# Nanobody swaps against a CheW-like domain-containing protein

The target was a CheW-like domain-containing protein from Gammaproteobacteria.

Target sequence: MIEQNFIQKTALDVSLITLVDRTLALPSSAIVEVIHVIVPQVVGKMPRWFLGFLPWQGLRIPFVSFEGICGAGFKINNTSNILILKTITPTLQCKFIALLIQDVPMVCPITEDMVIDVVGDLSKYELENIKINEFVAKIPDIPSVEKLLVQTGVLV

Starting nanobody, numbered sequentially along the chain: QVQLVESGGGLVQAGGSLRLSCAASGRTESIFFIGWFRQAPGKERDIVAAIYWETGTTYYADSVKGRFTISRDNAKNTVYLQMNSLKPEDTAVYYCNAVVLDDETDTRYFSWGQGTQVTVSS

In silico complex, binder last:
């Protein structure tokens, strides 16, 4: 008769997402799927960071480069993947966006005390620089990205 | 501007091979990728294969995987599509397409070649 009192630290699964020049931190629950890069439906003249519309599960969802939105370079290589992300803004009709990523996300179970704020530059689409274990990452401002996509006419 | 010229199409028996070429000229350093597309009579234009310019990463449509190979010759600014084990359903006009990143306008656009006919007889 062992009473095991499991003191469960509340852990949040955070996905660390590699881009060309930075790492993003997102709740793992916001990620729907990771798929291999495919050629998107390319439309007319658009901003460099808008890669096209991705056919996914009967939908056409916007496919973008986050570091491109921030003004940096991006590329597609053999380790590139597409991350399907849930949108946050409740009024959007489209519930998903696709990001170009550079590897498979790494899932880190963390507790609140493991997240350390660090100093660093932030684009206007980034909220915070943090450190988790040995990894420095940025928390993206997903609502601001969604607003940009609505203003560009590629997200409803 | 980027200009594309396709060549290498023709008539071939089923099971045969052809090699298409897409020669790029102009501001080729601005190319993001070059893709081959095909359009059969009465059908829409579909992606066949693509190669990303900087990295050489390749993409293939499922219908051609294992049969077609895309490659490039950087010295000639030319992309090739090697088509093996050809089937009658591969009959189409094949188009080369470049997606170009324009640093001056911070935009992207695309350019199409004129097309080359491939006919696979049974």
């Amino acid at each position: 008769m062992i009473e095991q009192n499991f003191i469960q630290k509340t852990a949040l699964d955070v996905s660390l997402i590699t881009l060309v020049d930075r790492t993003l931190a997102l709740p793992s629950s916001a990620i729907v799927e990771v798929i291999h890069v495919i050629v998107p439906q390319v439309v007319g003249k658009m901003p460099r960071w808008f890669l096209g519309f991705l056919p996914w599960q009967g939908l056409r969802i916007p496919f973008v480069s986050f570091e491109g939105i921030c003004g940096a370079g991006f590329k597609i290589n053999n380790t590139s993947n597409i991350l399907i992300l849930k949108t946050i803004t409740p009024t959007l009709q489209c519930k998903f966006i696709a990001l170009l990523i550079q590897d498979v996300p790494m899932v880190c179970p963390i507790t609140e005390d493991m997240v350390i704020d660090v100093v660093g530059d932030l684009s206007k689409y980034e909220l915070e620089n943090i450190k988790i274990n040995e990894f420095v990452a940025k928390i993206p401002d997903i609502p601001s990205v969604e607003k940009l996509l609505v203003q560009t006419g590629v997200l409803v | 501007q980027v200009q594309l010229v396709e060549s290498g199409g023709g008539l071939v028996q089923a099971g045969g091979s052809l090699r298409l070429s897409c020669a790029a000229s102009g501001r080729t350093e601005s190319i993001f990728f070059i893709g081959w597309f095909r359009q059969a009579p009465g059908k829409e234009r579909d992606i066949v294969a693509a190669i990303y310019w900087e990295t050489g990463t390749t993409y293939y449509a499922d219908s051609v995987k294992g049969r077609f190979t895309i490659s490039r010759d950087n010295a000639k600014n030319t992309v090739y599509l090697q088509m093996n084990s050809l089937k009658p359903e591969d009959t189409a006009v094949y188009y080369c397409n470049a997606v170009v990143l324009d640093d001056e306008t911070d935009t992207r656009y695309f350019s199409w070649g004129q097309g080359t006919q491939v006919t696979v007889s049974s």

All structures and binding effects described here were computed, not measured.

## D106G and R108K

The mutant pairing D106G with R108K in CDR3 was a far poorer predicted binder than the starting design. Asp106 had formed a backbone hydrogen bond with the target's Arg48, while Arg108 had hydrogen-bonded to the target backbone at Val43, Met46 and Phe50. The mutant could not be placed reliably. Glycine may have loosened the loop, and lysine lacks arginine's spread of hydrogen-bond donors.

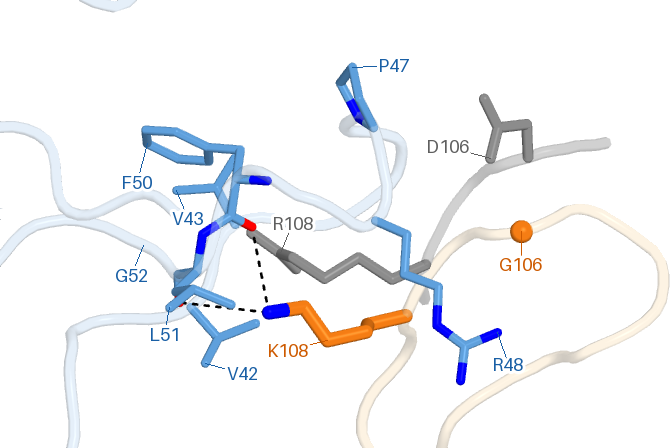
R108K and D106G near target Val43, Arg48 and Phe50, with old side chains gray, new ones orange and target residues blue. Each close-up shows one of several predicted models, with close polar atoms joined by dashes; some don't hold up in repeat predictions, and the text doesn't count them.

## I34M and Y52L

With I34M in CDR1 and Y52L in CDR2, the modelled interface improved, and this mutant became the current lead. Position 34 made no stable contact with either side chain. Tyr52 had rested on the target's Ile76, whereas Leu52 met Val39. The binder shifted too: its Phe32 left Phe74 for Pro40 and Leu51, its Phe33 reached Pro40, and its Thr55 lost a hydrogen bond to the Ile76 backbone. Leucine may have allowed a closer fit to this nonpolar patch.

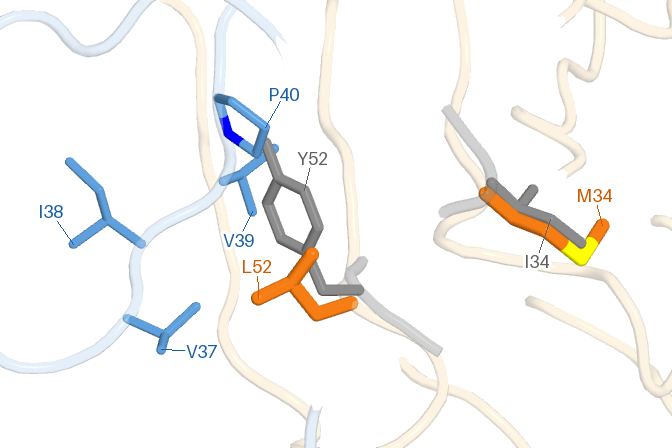
Y52L and I34M, with the old binder overlaid on the new pose, by target Val37 to Pro40.

## L101Y

L101Y in CDR3 ranked far worse than the current lead. Leu101 had nestled against the target's Arg48 and Phe74, and tyrosine left no dependable pose. Its rigid ring and polar hydroxyl probably fitted that space badly.

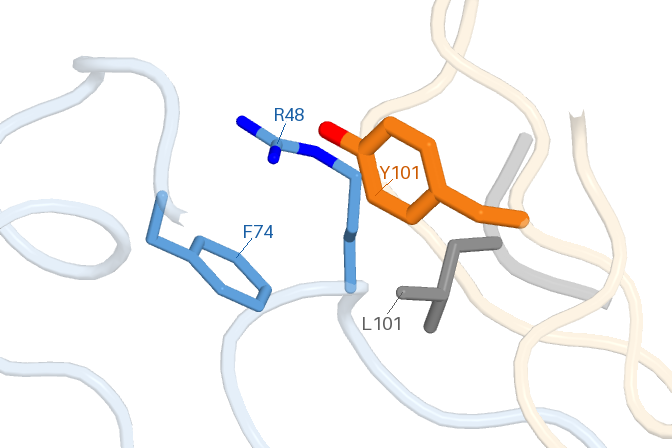
L101Y laid onto the earlier design's pose, beside target Arg48 and Phe74.

## T55Q and R108W

Together, T55Q and R108W were predicted to impair binding severely. Thr55 in CDR2 had touched the target's Asn77, and Arg108 in the current lead bonded to the backbone of Val43, Gly44, Met46 and Phe50. The mutant's position was uncertain. Tryptophan could hardly reproduce that network, although glutamine may have shared the blame.

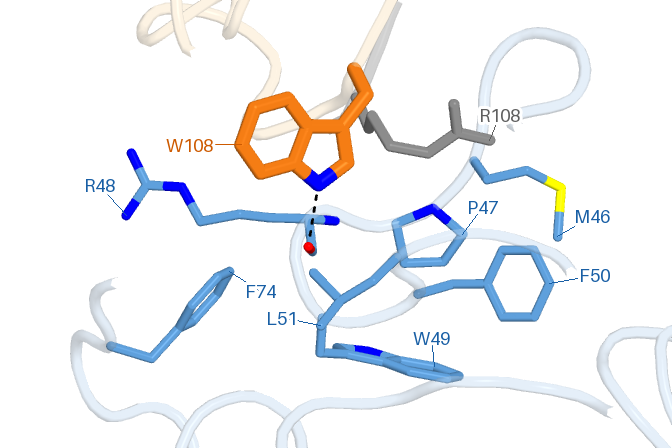
R108W among target Met46, Arg48, Trp49 and Phe50.

## L101V and D106S

The L101V and D106S mutant scored far below the current lead. Leu101 had lain against the target's Arg48 and Phe74, and Asp106 had held Arg48 by both a salt bridge and a backbone hydrogen bond. No convincing pose emerged. Valine's shorter reach, serine's lack of charge, or both could have been responsible.

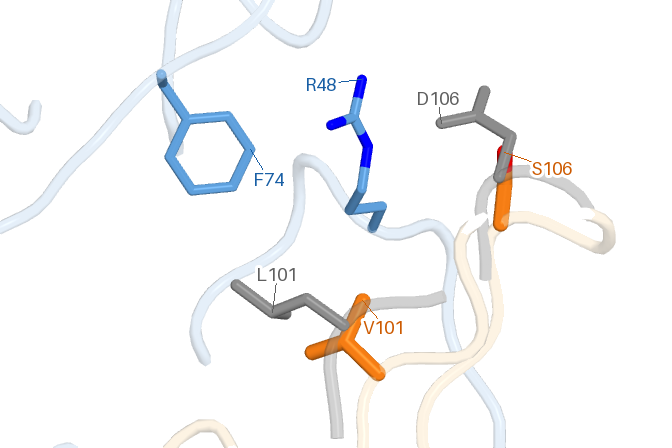
D106S and L101V near target Arg48 and Phe74.

## T57V and D103E

Combining T57V in CDR2 with D103E in CDR3 gave a far better predicted binder, which became the current lead. Valine, like threonine, only grazed the target's Val37, Ile38 and Val39. Glu103 leaned on the target's Arg48 without the salt bridge Asp103 had made, and the binder's Phe110 gained contact with Gly44. Removing a hydroxyl beside nonpolar residues may have helped, but the contacts did not explain so large a gain or show which swap supplied it.

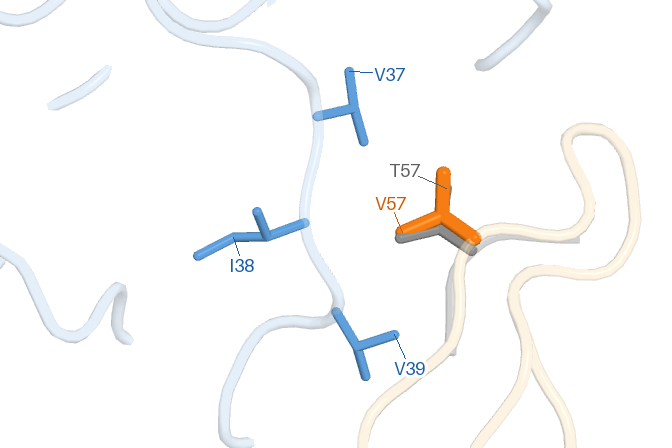
T57V beside target Val37, Ile38 and Val39.

## L52V

The modelled interface deteriorated sharply with L52V. Leu52 had sat against the target's Val39, and the valine mutant found no trustworthy placement. Hydrophobicity alone was evidently insufficient, perhaps because valine is shorter and branches nearer the backbone.

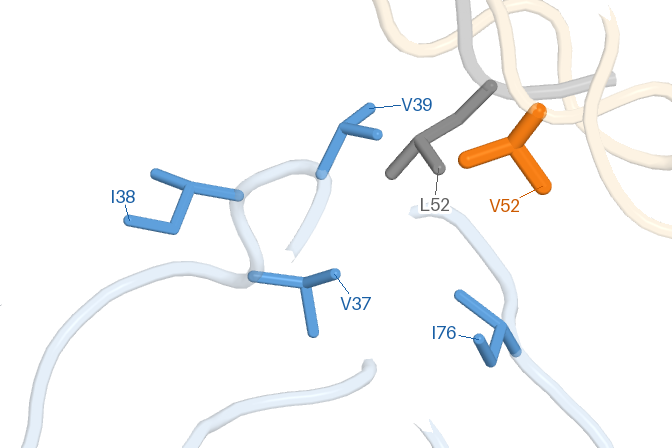
L52V near target Val37, Val39 and Ile76.

## L52Y and R108V

L52Y with R108V ranked far worse than the current lead. The swaps removed the leucine facing the target's Val39 and the arginine bonded along its Val43 to Phe50 stretch, and the pose became unreliable. Valine has no side-chain hydrogen-bond donors, but with both ends of the interface altered, the loss could not be apportioned.

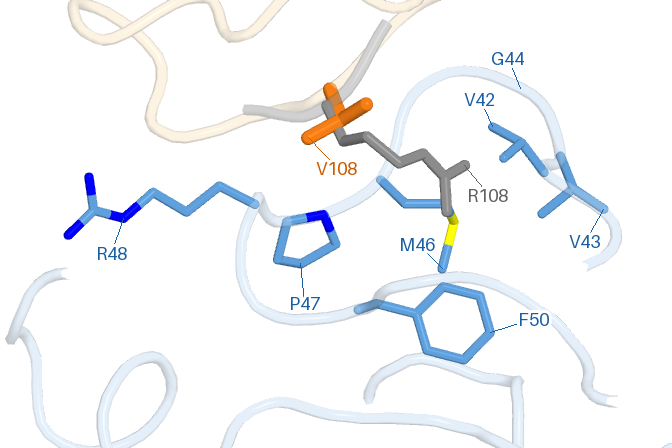
R108V near target Val43, Gly44, Met46 and Phe50.

## T58N and Y109N

Introducing T58N in CDR2 and Y109N in CDR3 made a much poorer predicted binder. Position 58 still brushed the target's Val39, and position 109 still lay against Lys45, so the contacts left the drop unexplained. Asparagine may have covered the lysine's hydrocarbon stem less well than an aromatic ring.

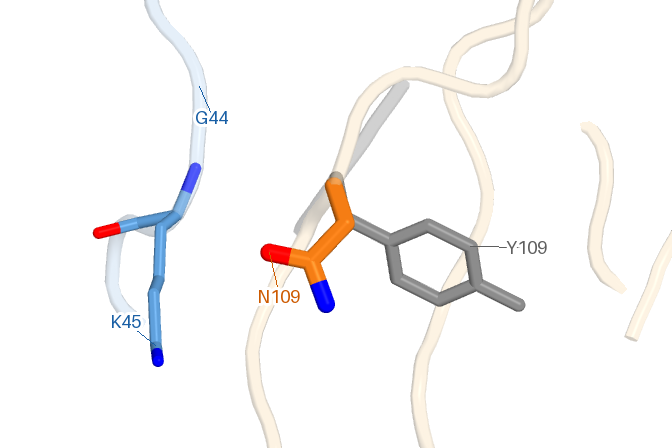
Y109N beside target Gly44 and Lys45.

## D102S

D102S in CDR3 scored about level with the current lead and was not kept. Aspartate and serine alike only skimmed the target's Arg48, though the binder's Phe110 lost contact with Gly44. This peripheral charge apparently contributed little.

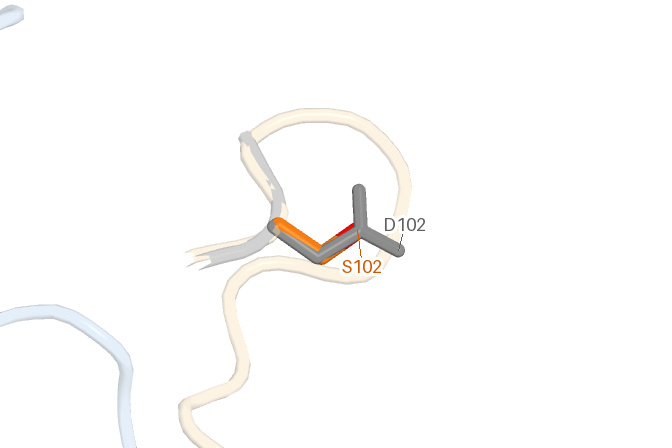
D102S, with no target residue close enough to be drawn.

## F110E

F110E in CDR3 was predicted to improve binding and was carried forward. Phe110 had covered the target's Val42, Val43 and Gly44, whereas Glu110 touched only Val42. Elsewhere, the binder's Leu52 gained contact with Val37. Losing the ring may have let the binder settle differently, but no salt bridge appeared to account for the benefit.

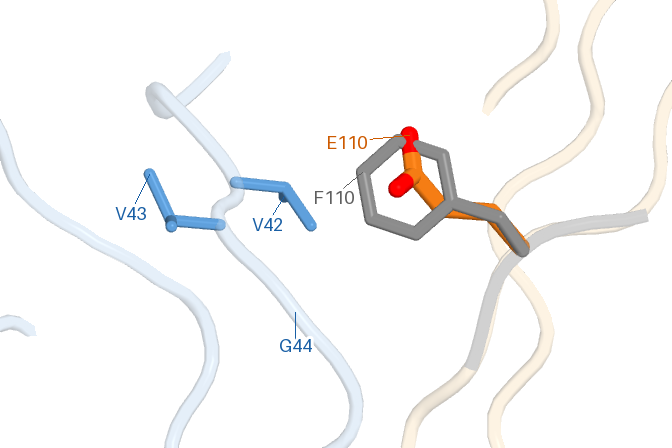
F110E beside target Val42, Val43 and Gly44.

## L52Y

On its own, L52Y scored far below the current lead. Leucine's contacts with the target's Val37 and Val39 gave way to tyrosine's with Ile76. The binder's Phe32 returned to Phe74, and its Thr55 regained the Ile76 backbone hydrogen bond, but Phe32 lost Pro40 and Leu51, and Phe33 lost Pro40. With Met34 still present, this reversal suggested that position 52 had driven the earlier shift.

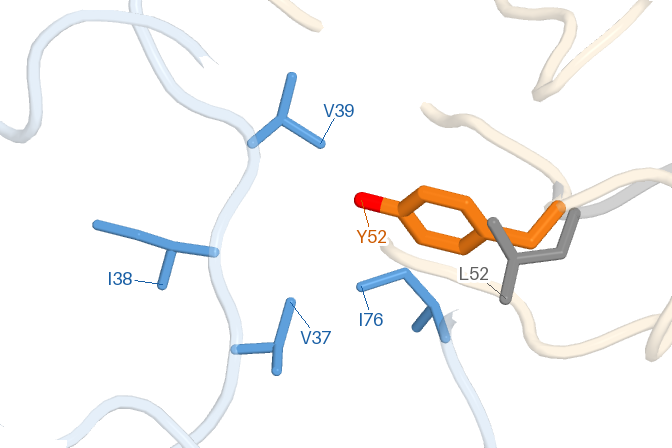
L52Y, with the old binder overlaid on the new pose, near target Val37, Val39 and Ile76.

## F32L and T58L

With F32L in CDR1 and T58L in CDR2, the modelled interface deteriorated greatly. Phe32 had spanned the target's Pro40, Leu51 and Ile76, but leucine only grazed Leu51 and Ile76. Leu58 lost threonine's faint contact with Val39. In CDR3, Asp106 gained packing against Arg48, but Glu103 slipped off it, Leu101 left Leu51, and Arg108 lost its Gly44 hydrogen bond. The missing ring seemed the likelier cause, though neither swap was tested alone.

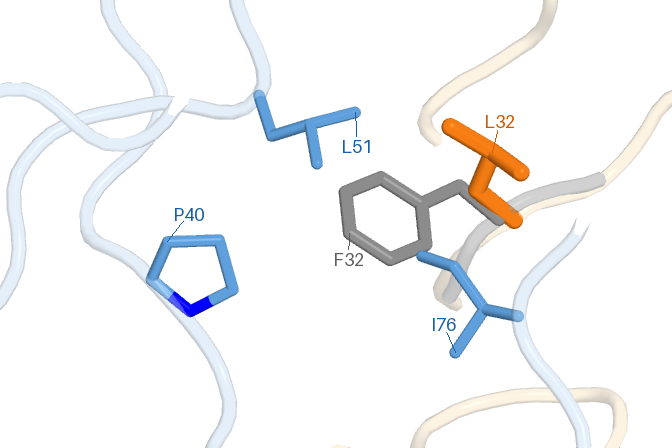
F32L facing target Pro40, Leu51 and Ile76.

## F33I and T55I

The mutant carrying F33I and T55I ranked about the same as the current lead, which stayed in place. Ile33 in CDR1 kept the target's Val39 and Pro40 but lost Val42. Ile55 retained Asn77 and added Val37, Ile76 and Asn78. Meanwhile, the binder's Ala50, Leu52 and Leu101 lost Val39, Val37 and Leu51, respectively. Gains and losses may have cancelled.

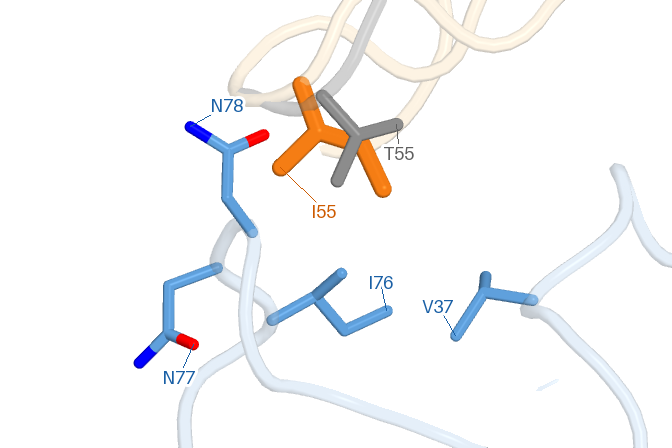
T55I among target Val37, Ile76, Asn77 and Asn78.

## V57L and D102V

V57L plus D102V was predicted to impair binding heavily. Leu57 pressed on the target's Val37 where valine had made only glancing contact, and position 102 remained at the fringe of Arg48. The binder's Leu52 and Thr55 gained Ile76, while Phe32 and Phe33 lost Pro40 and Ala50 lost Val39. The longer leucine may have levered the binder off that patch, although Val102 could also have disturbed CDR3.

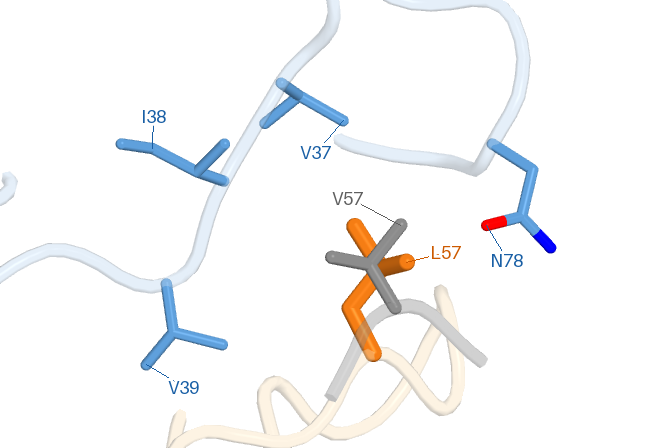
V57L beside target Val37, Ile38, Val39 and Asn78.

## L52Y and E103D

Pairing L52Y with E103D produced a far poorer predicted binder than the current lead. Asp103 restored the salt bridge to the target's Arg48, but Tyr52 again traded Val37 and Val39 for Ile76, and the CDR1 rings again left Pro40. The result resembled L52Y alone, so the salt bridge did not rescue it, and E103D's own effect remained unclear.

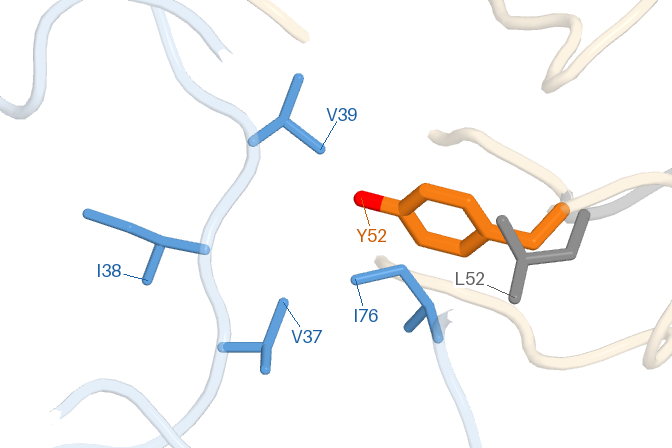
L52Y, with the old binder overlaid on the new pose, by target Val37, Val39 and Ile76.

## What the predictions favored

The best design carried I34M, Y52L, T57V, D103E and F110E. It ranked far better than the start, with a confidently modelled interface.

Final sequence: QVQLVESGGGLVQAGGSLRLSCAASGRTESIFFMGWFRQAPGKERDIVAAILWETGVTYYADSVKGRFTISRDNAKNTVYLQMNSLKPEDTAVYYCNAVVLDEETDTRYESWGQGTQVTVSS

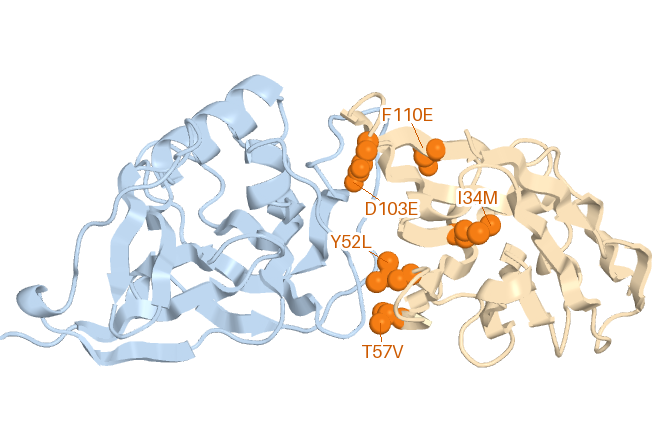
The final complex, with the target pale blue, the binder pale orange and side chains differing from the start as orange spheres.

The predictions favored nonpolar side chains of the right size on the target's hydrophobic surface. The clearest cases were the binder's Leu52 against Val37 and Val39, where valine and tyrosine both fared badly, and its Leu101 against Arg48, Leu51 and Phe74, where tyrosine did. They also supported an aromatic ring at 32, over Pro40, Leu51 and Ile76, and a hydrophobe at 33, over Val39 and Pro40.

Along the target's Val42 to Phe50 stretch, the predictions favored Arg108 for backbone hydrogen bonds and Asp106 for pairing with Arg48. Every mutant lacking either ranked far worse, though each carried a second swap. Glutamate at 110 was preferred to phenylalanine, while Val57 and Glu103 were supported only as a pair. Serine at 102 was tolerated, as were isoleucines at 33 and 55 together.

The models argued for caution over paired swaps that enlarged position 57 or replaced Thr58 or Tyr109. They also counted against swaps that pulled CDR1 off the target's Pro40, even when a hydrogen bond or salt bridge came in exchange.